# Design review: a minibinder against DinB

The target was the damage-inducible protein DinB from Pseudomonadota: MNNETLQSLFHYKRWADDELLAALATLDAAQYGEAHHTALRIFNHIHVVDAIFKANLLGERHGFTATNTTETPTLAALHGAVTALDNWLVEYVTTLSPQACNTQIRFQFTDGDQGQMSRAEMLLHLVTHGGYHRGAIGRILVQCGITPPRDTLTTFLHRSEPERRGDAALADDKARP

The starting design was a 66-residue minibinder: SRLSREEVDALLNVYFETEEKYKPEIAGRAADLFIEALQSGEREAFADFLAVLSPKIRRRFEAVLQ

Co-folded model of the target and the binder:
Amino acid sequence: MNNETLQSLFHYKRWADDELLAALATLDAAQYGEAHHTALRIFNHIHVVDAIFKANLLGERHGFTATNTTETPTLAALHGAVTALDNWLVEYVTTLSPQACNTQIRFQFTDGDQGQMSRAEMLLHLVTHGGYHRGAIGRILVQCGITPPRDTLTTFLHRSEPERRGDAALADDKARP
Amino acid sequence: SRLSREEVDALLNVYFETEEKYKPEIAGRAADLFIEALQSGEREAFADFLAVLSPKIRRRFEAVLQ
């Protein structure tokens, strides 16, 4: 994994996180209170795992004893925290040297088990783990009548850099199969 | 019967812990069944989810559902 690809992946993650949290904000919490709560708990889990891995990447202590919190944050507070951490992750991967990417990091999971991964593997885990759980939230939104964001790397890349298509034959990207 | 909010949170906690330790067992079809059952809000909706789990993992979820 080269640094350019990691940077693209974290730009995608930040975009996807923001899009989904904005979509969740449109869900009527009075009408869909249980679905809203479940979606919020799943997204909070994404954020907590990201925070744990940030600490592990830096070799710092953290206070998490599980991969979620007892209290459920408000959506506004969670959105702000997620944005701040995604901004940090984008900057982190931008400044990371190729040698640092390949360095093996030893860390402890919240249950006490030991882990070892390269920085690149840990960072890739955050991208894939986040995408997995965002998919579950998207399914919840569909069941509540909300169209979830089109959460794919290919959509992100071609919307943010439409020149990748290469000519005037760029079609309406909303018409994908 | 309906799940309480506390039971939902506990089921999600077991689900996330299982993901961390036993990921191959709680992916794909099992994950879809879990989310569907949570969305129903009904204890009985978990039957299909529980049926696809190994006994060790199943017991962890059953402890919450009882």

The site on DinB was mostly helical. One stretch presented His37, Arg41, Ile42 and His45, another ran from His129 through Tyr132 and Arg139 to Cys144, and loops contributed Thr67, Asn68 and Asp111. The binder addressed it with its first two helices.

Every structure and binding outcome described here came from computation rather than experiment. Each candidate carried replacements in the binder and was compared with the incumbent, the best design up to that point.

## The start of helix 1 and the contacts of helix 2

Asp9→Glu made predicted affinity fall sharply. Binder Asp9 had hydrogen-bonded to target His37 and formed a salt bridge with target Arg41, whereas the variant could not be placed reliably. Since the charge was preserved, side-chain length probably mattered.

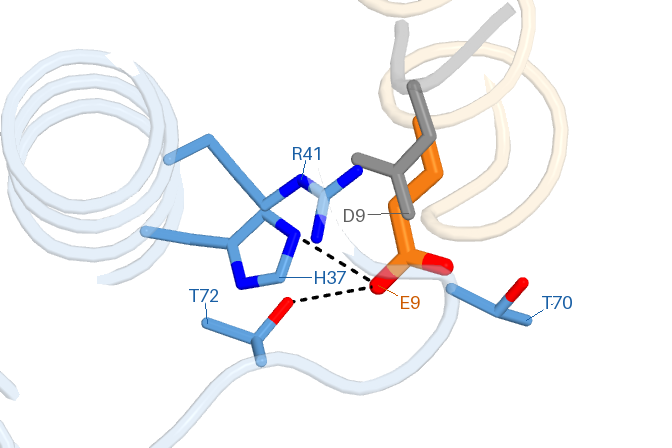
Asp9→Glu is shown with the old side chain in gray, the new one in orange, and target residues including His37 and Arg41 in blue. Throughout, dashed lines are the polar contacts of just the one model drawn; a bond that most other predictions lack is treated as absent in the text.

Asp9→Tyr/Ile26→Trp/Glu36→Asp/Gln39→Leu came out behind in the prediction, with an uncertain binding mode. It removed both the charge that paired with target Arg41 and the amide that bonded to target Gln143, but no single replacement could be blamed.

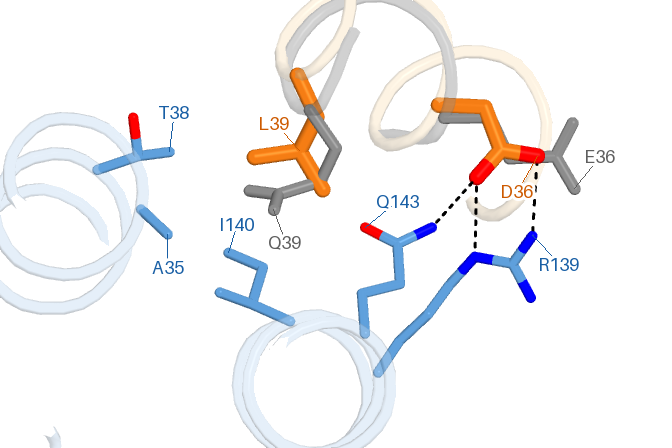
Gln39→Leu/Glu36→Asp is shown near target Arg139, Ile140 and Gln143.

Arg5→Ser/Lys21→Arg was far inferior by the score. Binder Arg5 had rested against target His37, and binder Lys21 against target Asp111. Serine may have been too short to cover the histidine ring, although no dependable structure was available to check this.

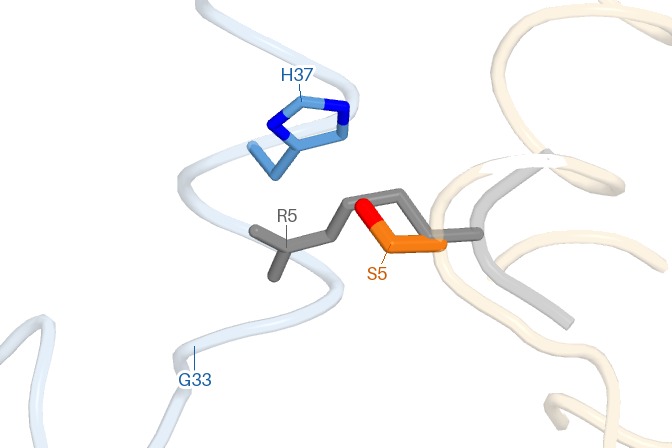
Arg5→Ser appears beside target Gly33 and His37.

With Arg5→Ile/Gln39→Tyr, computed binding went down. A branched side chain replaced the long one against target His37, and a bulky ring replaced the glutamine against target Ile140 and Gln143. Either might have fitted poorly, but the modelled placement was too doubtful to tell.

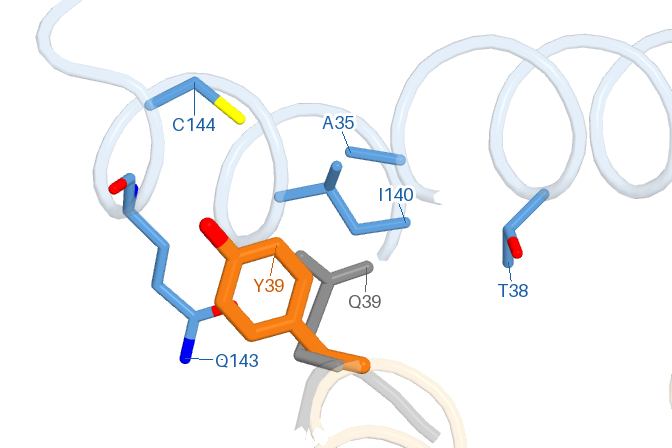
Gln39→Tyr is drawn with target Ala35, Ile140 and Gln143.

Arg2→Glu left predicted affinity about level, and the starting design remained the incumbent. This binder loop position made no lasting target contact with either charge, which probably explained the tolerance.

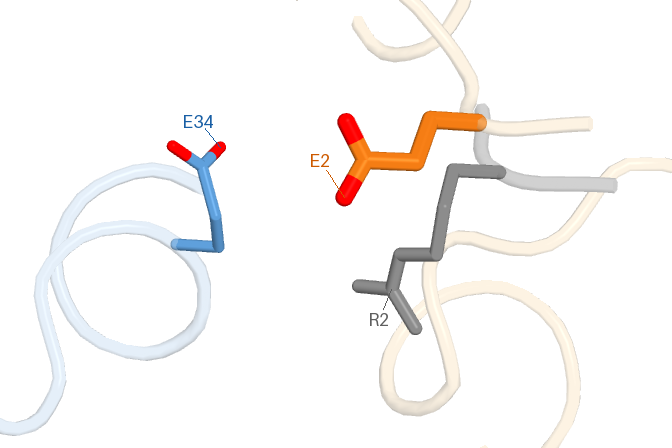
Arg2→Glu is shown with target Glu34.

## The central histidines and their surroundings

Asp9→Gln/Phe16→Glu/Glu19→Asp/Leu38→Ser came out far behind in the prediction. Binder Phe16 had packed against target Ile42, His45 and His133, and binder Glu19 had hydrogen-bonded to both histidines. The candidate altered both residues while neutralizing binder Asp9, and it yielded no credible complex in which to separate the effects.

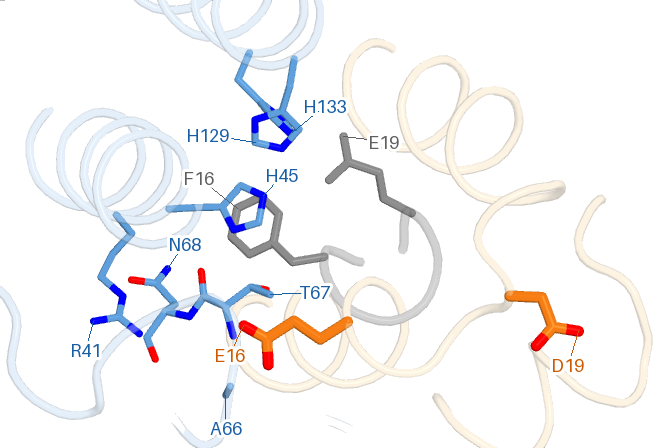
Phe16→Glu/Glu19→Asp is overlaid on the incumbent's pose near target His45, Asn68 and His133.

Computed binding went down steeply with Leu12→Gly/Asn13→Thr/Glu19→Gln/Glu20→Gln. The new geometry was unresolved. Glycine removed the side chain that lay against target Arg41 and may have loosened helix 1, while the amide at binder position 19 could have disturbed bonding to the target histidines.

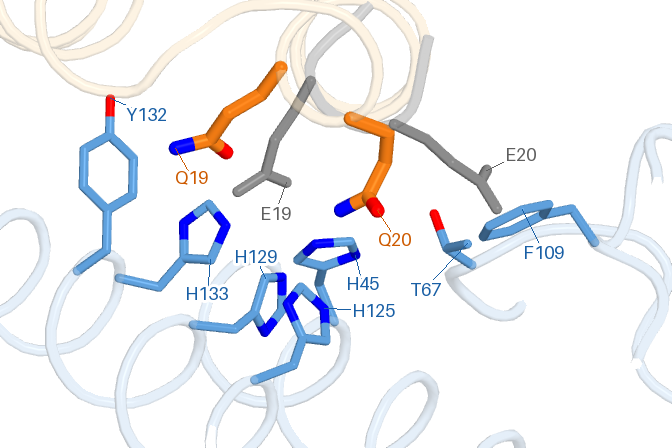
Glu19→Gln/Glu20→Gln is overlaid on the incumbent's pose near target His45, Phe109 and His133.

Leu12→Tyr alone was far inferior by the score. The leucine had packed against target Arg41, and with tyrosine the binder found no convincing placement. The space probably could not accommodate a large ring with a polar tip.

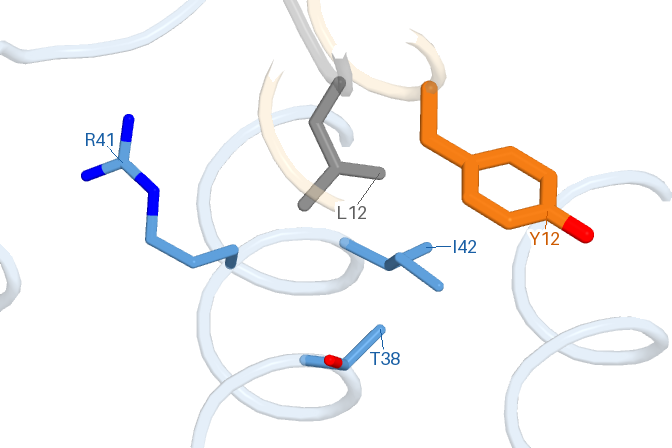
Leu12→Tyr appears with target Thr38, Arg41 and Ile42.

For Arg2→Lys/Glu7→Asp/Lys21→Tyr/Ile35→Asp, predicted affinity fell a long way. Binder positions 2 and 7 had lacked stable contacts, while positions 21 and 35 had met target Asp111 and Ala136, respectively. Putting a carboxylate against that alanine was a plausible cost, though the variant's own contacts could not be trusted.

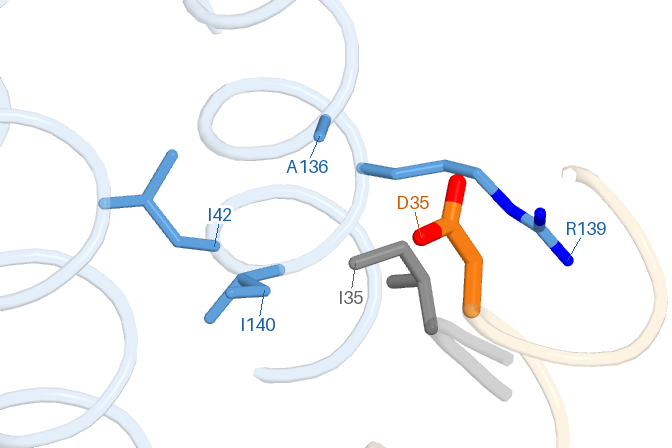
Ile35→Asp is drawn with target Ala136, Arg139 and Ile140.

Phe16→His roughly tied with the incumbent in the prediction and was not kept. Histidine retained packing against target Ile42 and His45 but not His133. Binder Asn13 and Glu17 gained hydrogen bonds to target Arg41 and Thr67, respectively, perhaps offsetting that loss.

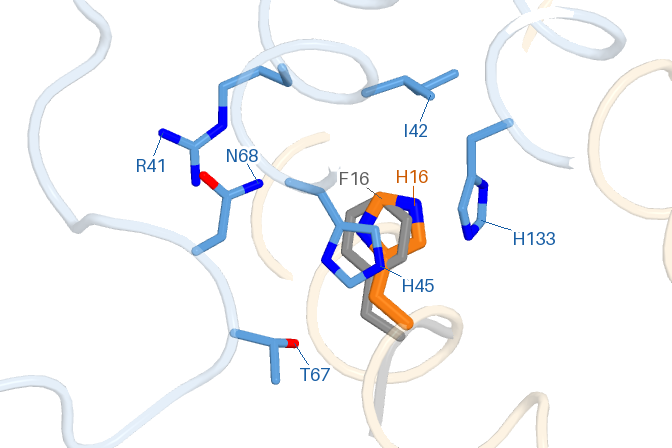
Phe16→His is shown among target Ile42, His45 and His133.

## The Arg139 and Gln143 patch on the target

Glu36→Asp made predicted affinity rise sharply, and this candidate became the incumbent. The glutamate on helix 2 had held no persistent contact, whereas aspartate formed a salt bridge with target Arg139 and a hydrogen bond to target Gln143. Binder Ile35 also gained packing against that arginine. The shorter, less flexible side chain probably held its charge where both partners could reach it. The same replacement had appeared earlier in a losing candidate, where its companions evidently masked its value.

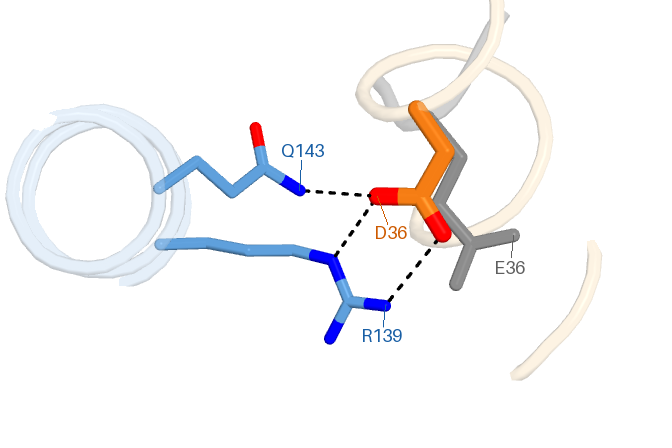
Glu36→Asp appears with target Arg139 and Gln143.

Glu20→Ser/Asp36→Glu/Gln39→Glu/Ser54→Asp came out far behind the new incumbent in the prediction. The glutamates at binder positions 36 and 39 both paired with target Arg139, but neither kept its predecessor's hydrogen bond to target Gln143. Binder Asp32 lost its own salt bridge to the arginine, and binder Ile35 lost contact with target Ile140. The acids may have competed for one partner at the expense of a better arrangement.

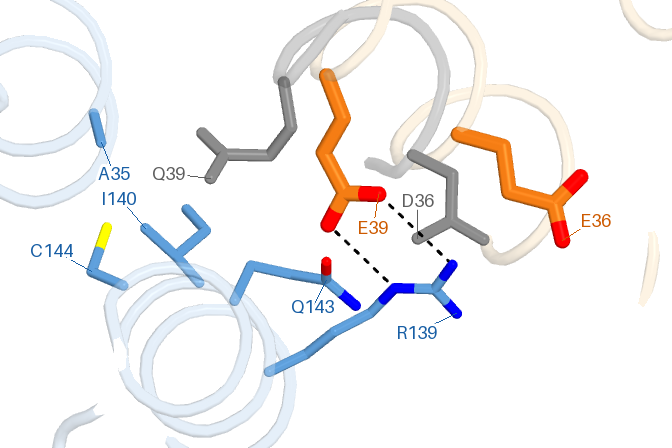
Gln39→Glu/Asp36→Glu is drawn with target Arg139, Ile140 and Gln143.

## The binding face across both helices

Arg5→Leu/Phe16→Ser/Lys21→Ser/Ile35→Gln sent computed binding far down. It removed the ring against target His45 and the salt bridge to target Asp111, shortened the side chain at target His37, and put a polar group where isoleucine had met target Ala136 and Ile140. No reliable arrangement emerged, so the share of each was unknown.

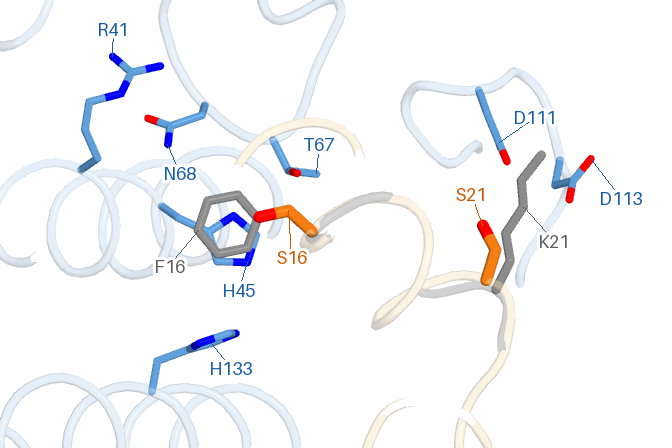
Phe16→Ser/Lys21→Ser is overlaid on the incumbent's pose near target His45, Asp111 and His133.

Val8→Ile was inferior by the score. Both side chains only grazed target His37 and Thr38 from helix 1, so the contacts did not explain the loss.

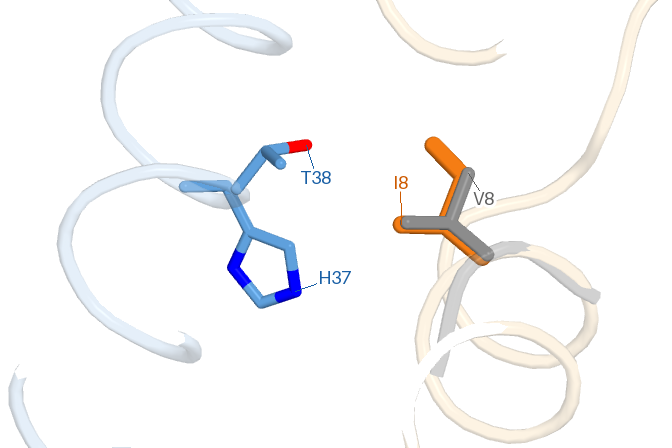
Val8→Ile is shown beside target His37 and Thr38.

Phe16→Glu/Lys23→Arg/Ala31→Gln/Gln39→Met was superior by the score, and all four replacements were carried forward. Binder Gln31 reached where alanine scarcely had, packing against target Tyr132 and Ala136 and hydrogen-bonding to the tyrosine's backbone. Binder Glu16 stayed against target His45 and traded contacts with target Ile42 and His133 for a hydrogen bond to target Asn68. Binder Met39 preserved packing against target Ala35, Ile140 and Gln143 without the former hydrogen bond, while binder Arg23 stayed out of the interface.

Elsewhere, binder Asn13 bonded to target Arg41, the backbone of binder Ala27 bonded to target Tyr132, and binder Lys21 lost its salt bridge to target Asp111. Closer engagement of the tyrosine may have driven the gain, but no replacement was tested alone.

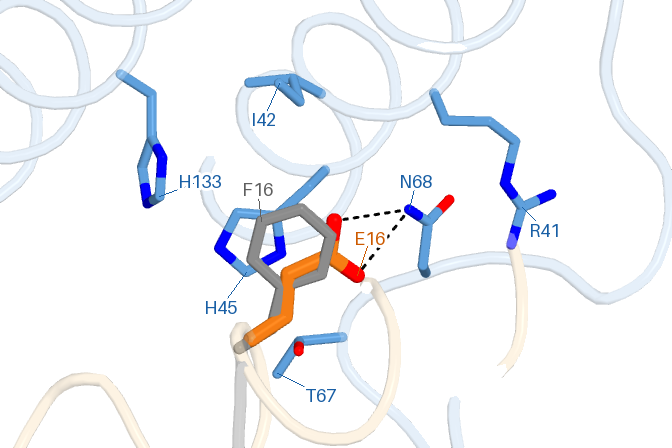
Phe16→Glu appears among target Ile42, His45, Asn68 and His133.

With Arg5→Glu/Asp9→Leu/Glu19→Ala/Lys21→Val, predicted affinity fell heavily. Binder Arg5 had by then formed a salt bridge with target Glu34, which a glutamate would be expected to repel. Leucine and alanine also could not reproduce the hydrogen bonds from binder positions 9 and 19 to the target histidines. These remained inferences, as the binder's position was poorly defined.

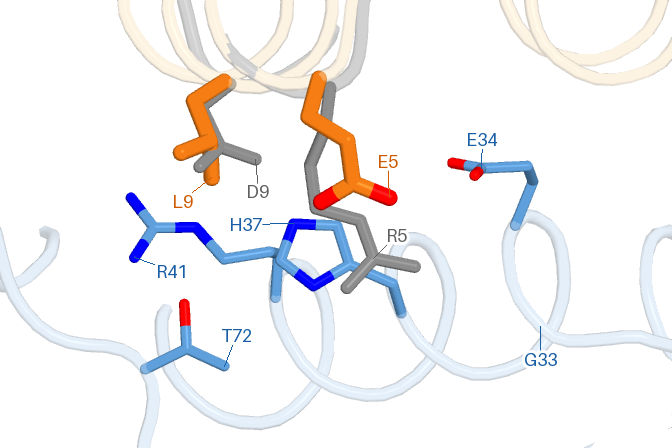
Arg5→Glu/Asp9→Leu is overlaid on the incumbent's pose near target Glu34, His37 and Arg41.

Glu20→Ser/Tyr22→Phe came out ahead in the prediction and became the incumbent. Serine gave up the glutamate's marginal contact with target Phe109 and His125, while the phenylalanine, in the loop after helix 1, brushed target Tyr132. Binder Tyr15 and Glu19 gained packing against that tyrosine, and Glu19 also settled against target His133. Hydrogen bonds were lost from binder Glu19 to target His45 and His129, and from binder Asn13 to target Arg41. Better packing may have outweighed those bonds, though neither replacement could be credited separately.

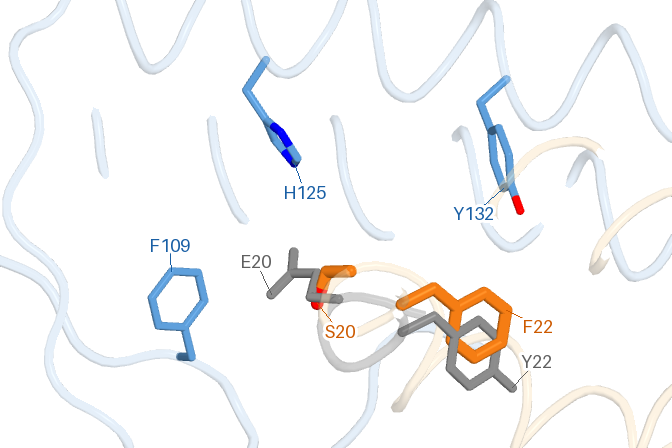
Glu20→Ser/Tyr22→Phe is drawn with target Phe109, His125 and Tyr132.

## The whole interface

That candidate was the best design overall: SRLSREEVDALLNVYEETESKFRPEIAGRAQDLFIDALMSGEREAFADFLAVLSPKIRRRFEAVLQ

It differed from the start by Phe16→Glu/Glu20→Ser/Tyr22→Phe/Lys23→Arg/Ala31→Gln/Glu36→Asp/Gln39→Met. It was far superior by the score, and its interface was modelled with confidence.

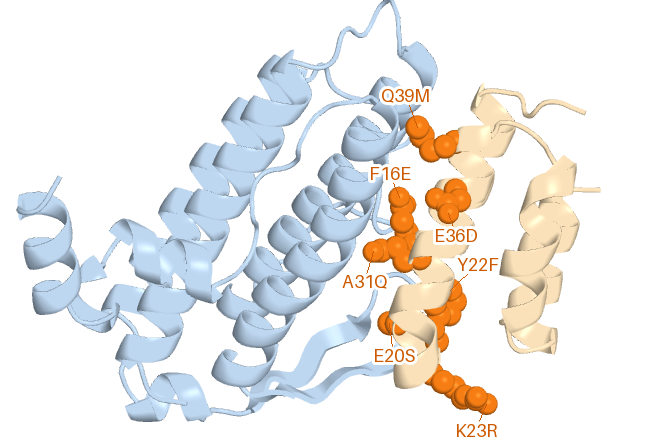
The final complex is shown with the target in pale blue, the binder in pale orange, and side chains that differ from the start as orange spheres.

On binder helix 2, the predictions most clearly favored a short acid at position 36, linking target Arg139 and Gln143. Around it, the best design used Asp32 as another partner for that arginine, hydrophobic Ile35 and Met39 against target Ile140, and Gln31 to reach the backbone of target Tyr132 and Ala136.

On binder helix 1, the predictions favored aspartate over glutamate at position 9, beside target His37, and leucine over tyrosine at position 12, beside target Arg41. Evidence from combined replacements also supported keeping a long, basic Arg5 near target Glu34 and His37, and an acidic Glu19 at target His133. Binder Tyr15 engaged target Tyr132 but was never varied. Position 16 accepted phenylalanine, histidine or, in the company of other replacements, glutamate, each lying against target His45.

The predictions argued against extra bulk at binder positions 8, 9 and 12. Less conclusively, they also disfavored polar residues at position 35 and crowding long acidic side chains around target Arg139.